Reading a nanobody interface on a hemerythrin-like protein

The binder covers a mostly helical surface, where nonpolar side chains lie among polar and charged ones, on a hemerythrin-like domain-containing protein from an unclassified Microbulbifer. Every structure and outcome here is a computed prediction, and none comes from an assay.

Target sequence: MDQDIKSQLRIIFRKSEEVFGAENSLGTPDLLPFCNSILELYKAASDMHMEFEEAFIEDFDIHKECTWELAQVCMYHLRLPKYKTHLEKRLKEARSAPDWRAIPVIEHILNAYEDPWKDKEMFYDTNS

Starting nanobody (VHH): EVQLVESGGGLVQAGGSLRLSCVASGIIVRESLIAWYRQPPGNERDWVATIDEDEIFYADSVKGRFTVSRDNAKNTLYLQMNSLEPEDTATYYCWDLLTSIWGQGTLVTVSS

A model of the two together, with the target as the first chain:
Amino acid sequence: MDQDIKSQLRIIFRKSEEVFGAENSLGTPDLLPFCNSILELYKAASDMHMEFEEAFIEDFDIHKECTWELAQVCMYHLRLPKYKTHLEKRLKEARSAPDWRAIPVIEHILNAYEDPWKDKEMFYDTNS
Amino acid sequence: EVQLVESGGGLVQAGGSLRLSCVASGIIVRESLIAWYRQPPGNERDWVATIDEDEIFYADSVKGRFTVSRDNAKNTLYLQMNSLEPEDTATYYCWDLLTSIWGQGTLVTVSS
Repeated sequence: MDQDIKSQLRIIFRKSEEVFGAENSLGTPDLLPFCNSILELYKAASDMHMEFEEAFIEDFDIHKECTWELAQVCMYHLRLPKYKTHLEKRLKEARSAPDWRAIPVIEHILNAYEDPWKDKEMFYDTNS
Repeated sequence: EVQLVESGGGLVQAGGSLRLSCVASGIIVRESLIAWYRQPPGNERDWVATIDEDEIFYADSVKGRFTVSRDNAKNTLYLQMNSLEPEDTATYYCWDLLTSIWGQGTLVTVSS
């Protein structure tokens, strides 16, 4: 049960990275279908929200299969609180090291929890 | 428009077999990320299997009993279900994760 949700999310993470990194990618809009699927899974599995938190945390720390762009748009909608707290801890660690490559990645994801989200227009074209 | 239509459900005795079909239009099954899910009566939807091109992933509860296959010429995904148990009783759906379109479902009832 727990393993099934994490397995589903890892499949989505890997496929999204493949599509986003493809030669013919349209960029961040190509991530929206993956975000929508994650949101549907989250709504359908209301008793498994901790497993979603764990999947994103484990991906950040271990698997590195989810791009930060997908993580960002997912958190704009989901606003997972344990993931946020975990990233804040990782940001403090990155600043202390320092880890100059991790800092902007973490900051972009954390910005999605803010109103307004600074990068929203990269995903959602409001001037079509 | 994208459509997914499941068929092949029915009543079967424990230990039996069924093959479900998911016929797609508006997408190309080989190029999409498509999954089988099931919803037991009175319960939430459970993941069954996902196919991505030539890679197939299964939930632990169905490994060794269920097999996904694809017929590209018919744009159809199949779920072969063997060694069925009463707990496999559910409405089975296919879902295209790239468009977020679900089929209408097909009911499988496994009697003891």

Residues are numbered sequentially along each chain, without an antibody scheme. At the outset, the binder's CDR1 and CDR2 lie against the target's Ile11 and Lys15, while CDR3 reaches its Ile12, Phe34, Ser37, Glu40 and Leu41. Each variant makes swaps in the current lead, the best design so far, and is compared with it.

1. This variant combines Ala59Tyr in CDR2 with Leu97Trp in CDR3. Ala59 grazes the target's Asp4, while Leu97 rests on the target's Ile12 and Ser37 and forms a backbone hydrogen bond with the latter. With these swaps introduced, predicted affinity falls sharply. No reliable complex emerges. Both side chains grow considerably, so crowding is plausible at either site.

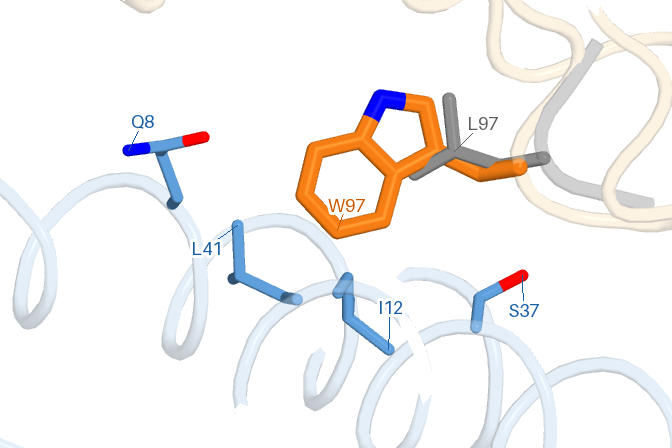
Leu97Trp near the target's Gln8, Ile12, Ser37 and Leu41, with the old side chain gray, the new one orange and target residues blue. Throughout, dashed lines are the polar contacts of just the one model drawn; the text follows the consensus of the predictions, so the two can differ.

2. Leu97Ser comes with Ser100Phe, also in CDR3. Leu97 lies on the target's Ile12 and Ser37, and Ser100 brushes its Pro33, Asn36, Ser37 and Glu40. Predicted binding worsens greatly, and the binder's placement becomes uncertain. Serine may leave too little nonpolar surface against the target's Ile12, or phenylalanine may fit badly in its largely polar surroundings.

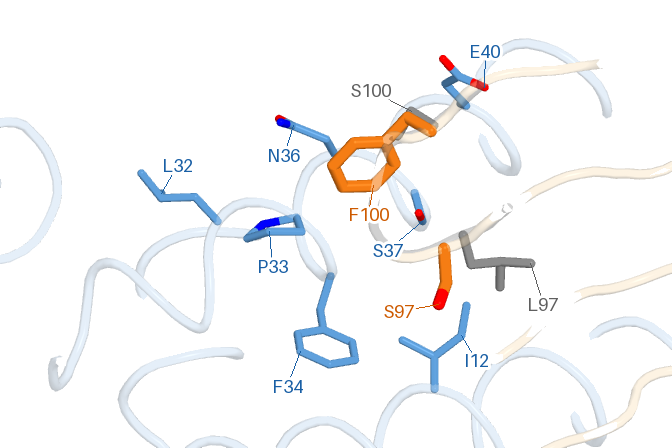
Ser100Phe and Leu97Ser, laid onto the earlier pose, near the target's Ile12, Pro33, Phe34, Asn36, Ser37 and Glu40.

3. Phe57Leu and Ala59Leu both alter CDR2, where Phe57 leans on the target's Ile11 and Ala59 just reaches its Asp4. If both are engineered in, the target is expected to find the binder a looser partner. The model offers no dependable arrangement. Losing the broad ring against the target's Ile11 is a possible cause, though untested on its own.

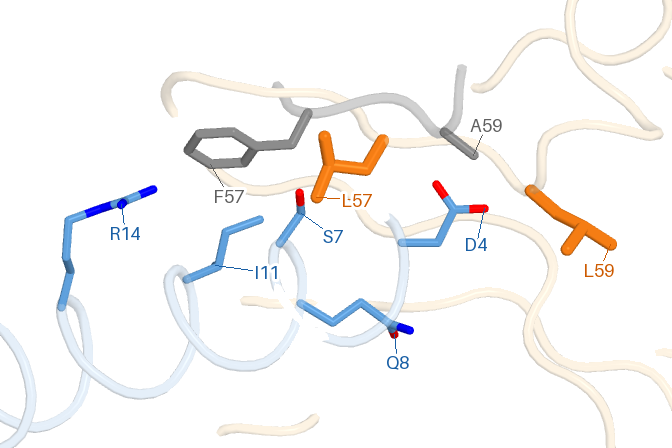
Phe57Leu and Ala59Leu with the target's Asp4, Ser7, Gln8, Ile11 and Arg14.

4. Phe57Tyr is paired with Ser100Asn. Phe57 covers the target's Ile11, and Ser100 lightly meets its Pro33, Asn36, Ser37 and Glu40. Predicted affinity is higher, and this variant becomes the current lead, carrying both swaps forward. Tyr57 keeps the Ile11 contact while adding a hydroxyl, and Asn100 only skims the target's Glu40. These contacts do not explain the gain.

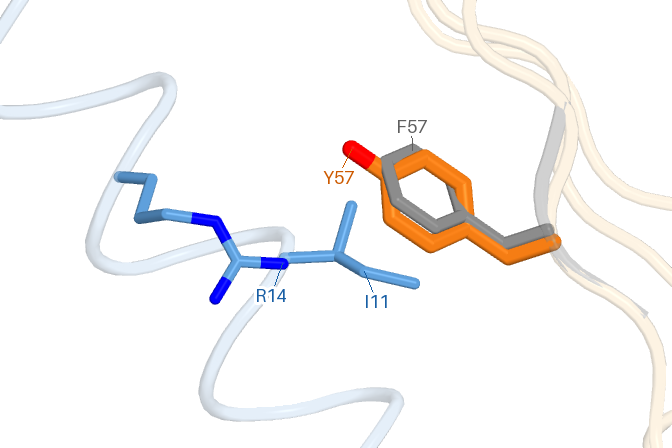
Phe57Tyr beside the target's Ile11 and Arg14.

5. Tyr57Phe removes that hydroxyl from the ring on the target's Ile11, and Leu98Ile changes the CDR3 residue on its Phe34. The modelled effect is weaker engagement. Both new residues keep their partners, but elsewhere the binder's Trp47, Asp52 and Leu97 lose packing against the target's Ile11, Lys15 and Ser37, respectively. Isoleucine branches close to the backbone, which might shift the loop, although the missing hydroxyl could also matter.

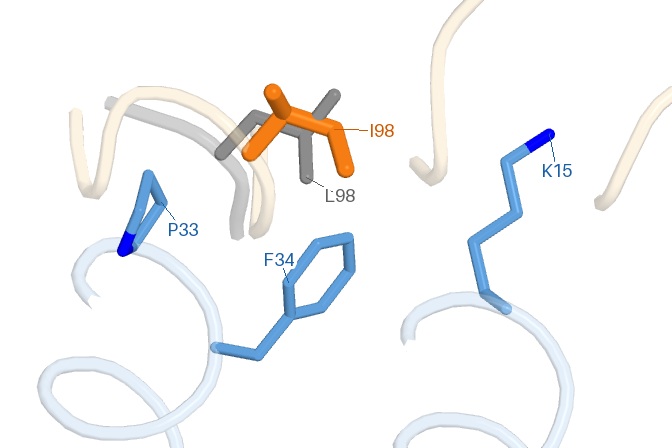
Leu98Ile near the target's Lys15, Pro33 and Phe34.

6. Leu33Val in CDR1 accompanies Tyr57Phe. In the current lead, Leu33 touches the target's Lys15 and Tyr57 its Ile11. Predicted affinity after these swaps stands far below the lead's, with no trustworthy pose. Valine may be too short to reach the target helix, but its effect cannot be separated from the change at 57.

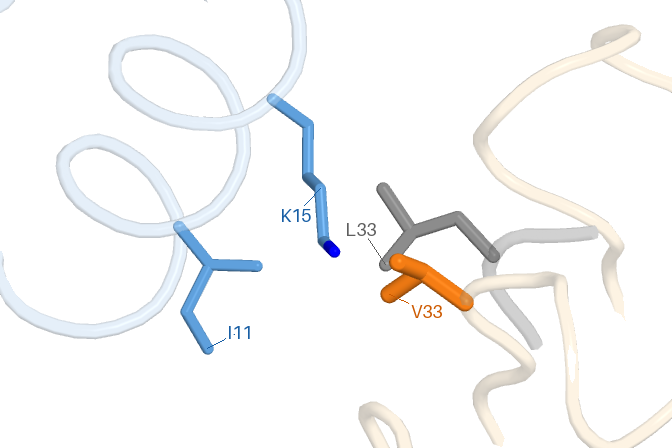
Leu33Val facing the target's Ile11 and Lys15.

7. Leu33Met and Leu97Phe replace the leucines that meet the target's Lys15 and its Ile12 and Ser37, respectively. With both introduced, computed affinity falls. Met33 spreads across the target's Ile11, Ile12 and Lys15. Phe97 retains the Ile12 contact and the backbone hydrogen bond but stops packing against the target's Ser37. The binder's framework Glu44 also gains a hydrogen bond to the target's Ser46. Perhaps the rigid ring fits less closely than leucine, outweighing the added contacts.

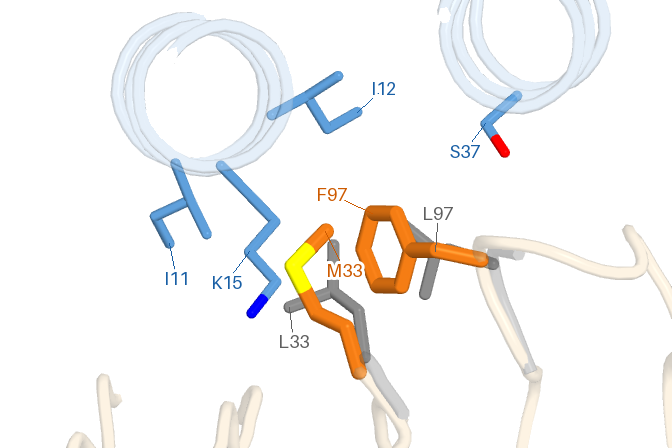
Leu97Phe and Leu33Met with the target's Ile11, Ile12, Lys15 and Ser37.

8. Asp52Trp in CDR2 joins Leu97Ile. Asp52 forms a salt bridge with the target's Lys15 but also sits near its like-charged Glu18; Leu97 contacts its Ile12 and Ser37. Predicted binding worsens markedly, and the complex cannot be modelled with confidence. Tryptophan may be too bulky here, or position 97 may need leucine's particular shape, since isoleucine is similarly sized and just as nonpolar.

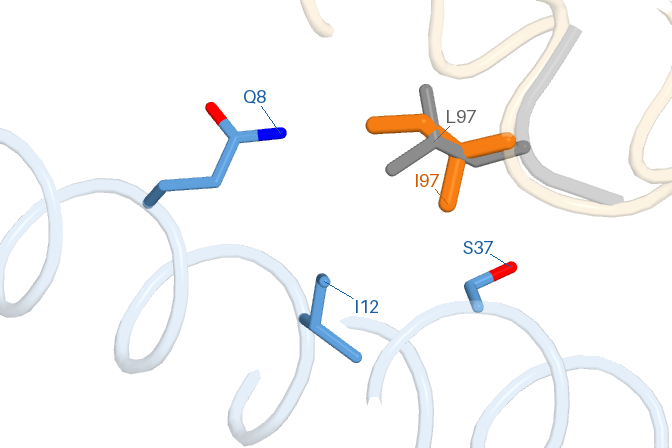
Leu97Ile near the target's Gln8, Ile12 and Ser37.

9. Asp52Asn neutralizes the partner of the target's Lys15, and Asn100Gln lengthens a side chain at the fringe of its Glu40. The target is predicted to find this binder a much looser partner. No settled pose results. Asparagine may give up the salt bridge without supplying anything in return, though the glutamine could contribute too.

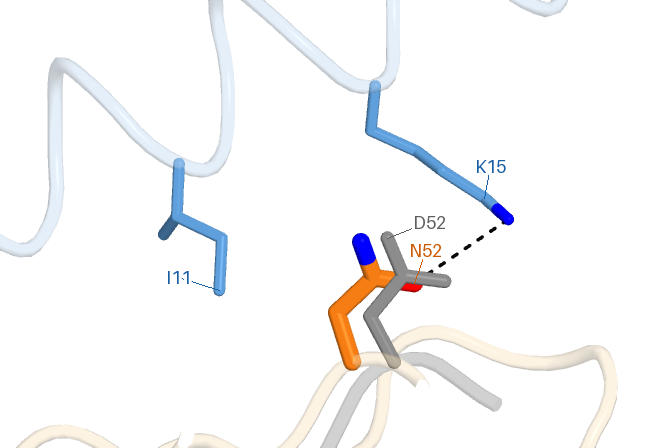
Asp52Asn beside the target's Ile11 and Lys15.

10. Asp52Asn now comes with Tyr57Asn, replacing the charge paired with the target's Lys15 and the ring on its Ile11. Against the current lead, predicted affinity is far lower, and the binding position is unresolved. Small amides probably offer the nonpolar Ile11 little cover, while neither can form a salt bridge.

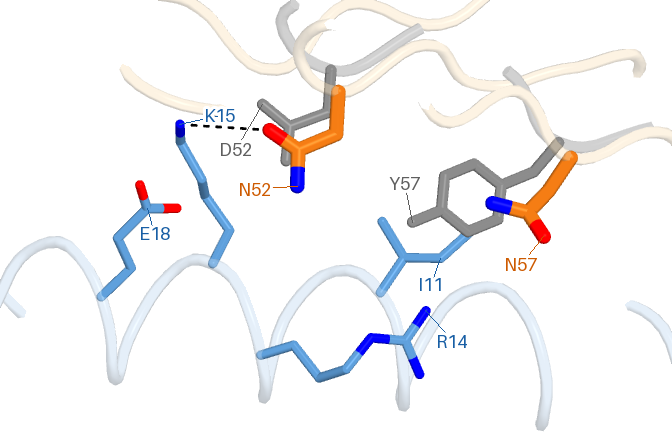
Asp52Asn and Tyr57Asn with the target's Ile11, Arg14, Lys15 and Glu18.

11. Ile56Thr and Tyr57Phe change neighbours in CDR2. Ile56 has no lasting contact with the target, whereas Tyr57 lies on its Ile11. Modelled engagement is greatly reduced, leaving no credible complex. Ile56 might support the loop from within. Every return to Phe57 has also fared worse, which hints at a preference for tyrosine, although another swap was always present.

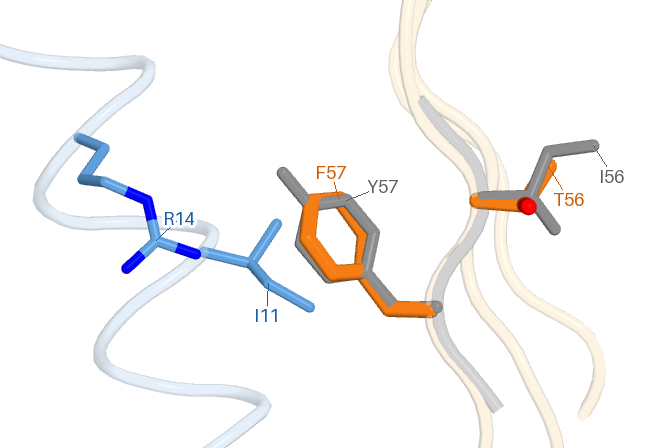
Tyr57Phe and Ile56Thr near the target's Ile11 and Arg14.

12. Thr50Asp in CDR2 is combined with Leu97Phe. Thr50 sits against the target's Ile11, and Leu97 against its Ile12 and Ser37. Predicted affinity stands well below the current lead's, and the pose is unreliable. Phe97 still allowed a defined complex in variant 7, so suspicion falls partly on Asp50: burying a charge against a nonpolar side chain is usually costly.

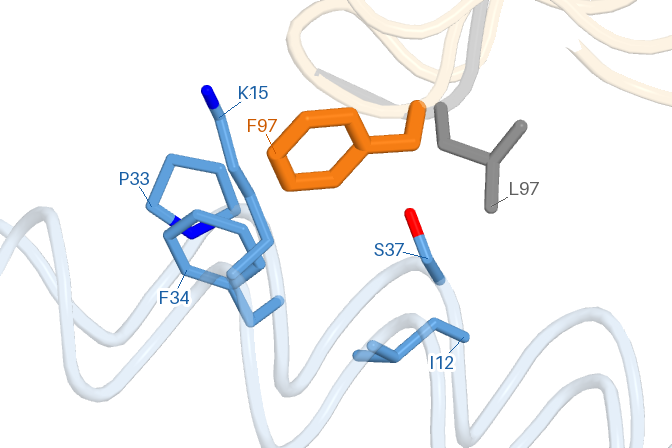
Leu97Phe, laid onto the earlier pose, near the target's Ile12, Lys15, Pro33, Phe34 and Ser37.

13. Ala59His changes the residue just touching the target's Asp4, and Leu97Asn the one on its Ile12 and Ser37. With the pair introduced, predicted affinity drops steeply. The model finds no convincing placement. A polar amide is probably a poor substitute for leucine against the target's Ile12, while the histidine's part remains unknown.

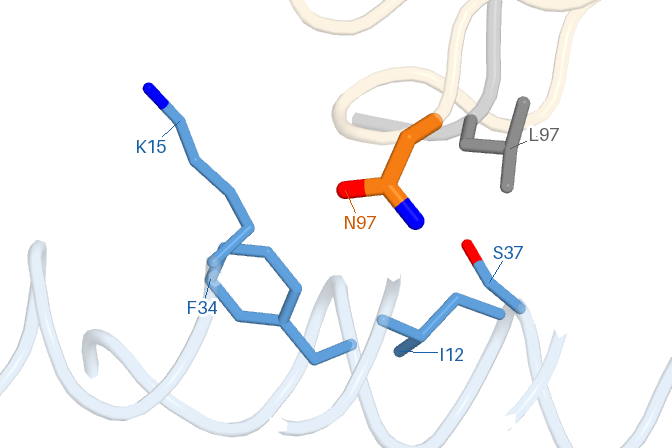
Leu97Asn among the target's Ile12, Lys15, Phe34 and Ser37.

14. Asp52Tyr is paired with Ala59Leu. Asp52 bridges to the target's Lys15 close to its Glu18, and Ala59 grazes its Asp4. Predicted binding improves greatly, and both swaps pass into the new current lead. The pose shifts: Tyr52 packs against the target's Ile11 and Lys15, while Leu59 makes no persistent contact. The binder's Leu33 leaves the target's Lys15 and gains its Gln8 and Ile12, and the binder's framework Tyr37 moves its hydrogen bond from the target's Gln8 to Gln3. Tyrosine plausibly repays the lost salt bridge by covering nonpolar surface and removing the repulsion from Glu18, with less bulk than tryptophan. An indirect role for Leu59 cannot be excluded.

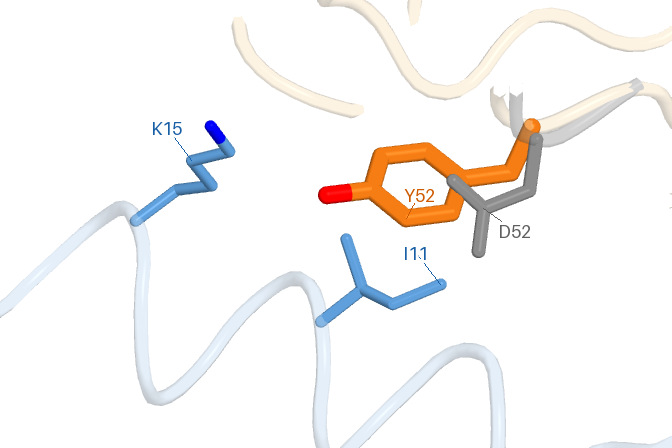
Asp52Tyr with the target's Ile11 and Lys15, the old binder laid onto the new pose.

15. Ile28Asn and Leu33Met both fall in CDR1. Ile28 has no steady partner on the target, and Leu33 now lies across its Gln8, Ile11 and Ile12. The target is expected to find this variant a far looser partner. Asn28 remains out of contact, and Met33 keeps the target's Gln8 and Ile11 but misses Ile12. The binder's Leu98 also leaves Ile12, and its Tyr37 and Trp47 lose the target's Gln3, although its Thr50 gains a hydrogen bond to the target's Gln8. Replacing Ile28 may unsettle the loop that positions residue 33.

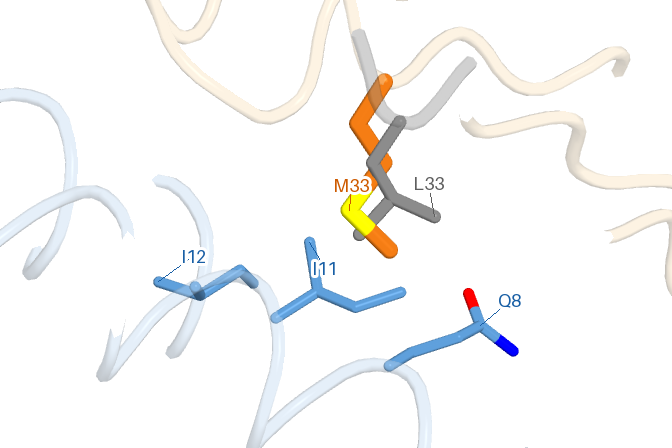
Leu33Met against the target's Gln8, Ile11 and Ile12.

16. Thr50Arg comes with Leu98Val. In the current lead, Thr50 only brushes the target's Gln8, while Leu98 spans its Ile12, Lys15 and Phe34. Predicted affinity is much lower, with no well-defined complex. Arginine may be too long and charged for this spot, and valine may lack the reach to span those partners.

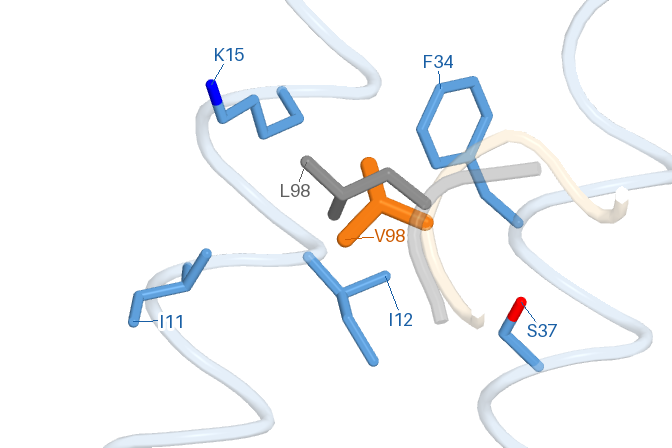
Leu98Val near the target's Ile11, Ile12, Lys15, Phe34 and Ser37.

17. Leu33Met is combined with Trp95His in CDR3. Leu33 contacts the target's Gln8, Ile11 and Ile12, and Trp95 its Ser37, Glu40 and Leu41. Modelled engagement improves, so this variant becomes the current lead with both swaps. Met33 keeps the leucine's partners, and His95 keeps the target's Ser37 and Glu40 but releases Leu41. The binder's framework Trp47 gains packing on the target's Gln8 and Leu41, plus a backbone-to-backbone hydrogen bond with its Ala44. In exchange, the binder's Tyr37, Leu97 and Leu98 lose contacts with the target's Gln3, Leu41 and Ile12, respectively. The smaller ring at 95 may let the framework settle closer. Met33 appeared in weaker variants too, so its own contribution is uncertain.

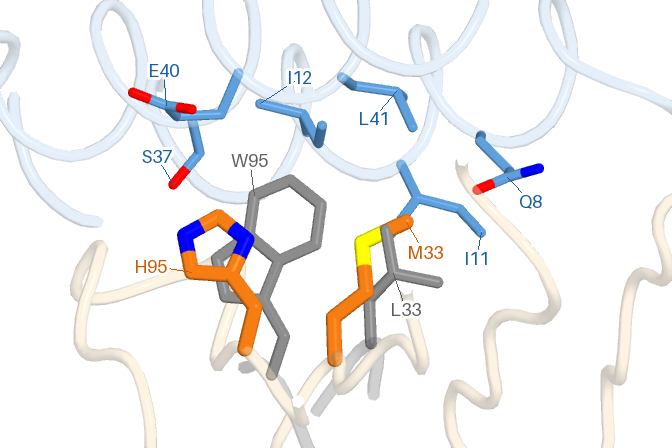
Leu33Met and Trp95His with the target's Gln8, Ile11, Ile12, Ser37, Glu40 and Leu41.

Variant 17 is the best design overall, with a confidently modelled interface and predicted binding far stronger than at the start. It carries Leu33Met, Asp52Tyr, Phe57Tyr, Ala59Leu, Trp95His and Ser100Asn.

Final nanobody: EVQLVESGGGLVQAGGSLRLSCVASGIIVRESMIAWYRQPPGNERDWVATIYEDEIYYLDSVKGRFTVSRDNAKNTLYLQMNSLEPEDTATYYCHDLLTNIWGQGTLVTVSS

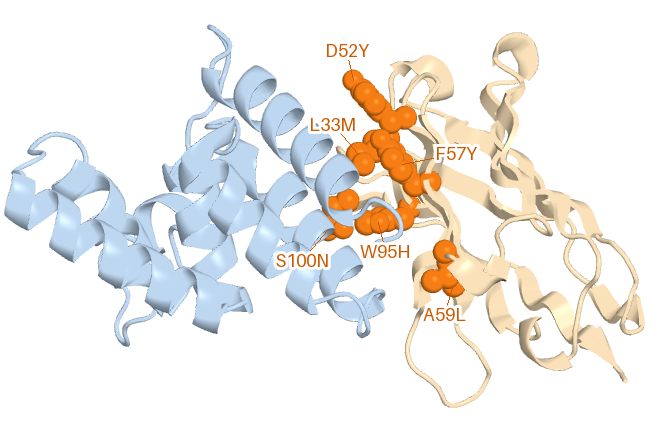
The whole final complex, with the target pale blue, the binder pale orange and side chains that differ from the start shown as orange spheres.

What does this target want from a binder? Since the swaps always came in pairs, the preferences at single positions remain inferences. The predictions favor aromatic and nonpolar cover over the target's Ile11 and Ile12: tyrosines at binder positions 52 and 57, and methionine or leucine at 33. They favor a small, neutral threonine at 50, which ends up hydrogen bonded to the target's Gln8.

In CDR3, the predictions favor leucine at 97 against the target's Ser37, and leucine at 98 against its Lys15 and Phe34. Histidine at 95 suits the target's Ser37 and Glu40, and asparagine at 100 lies on its Pro33 and Asn36. The binder's framework aromatics complete the interface, with Tyr37 and Trp47 on the target's Leu41 and Ala44, and Trp102 on its Glu40.

The predictions argue against any tested replacement of the binder's Leu97 or Leu98, a charge at 50, asparagine or tryptophan at 52, loss of the ring at 57, and shortening to valine at 33. They also counsel caution with polar swaps at the binder's Ile28 and Ile56, even though neither holds the target directly.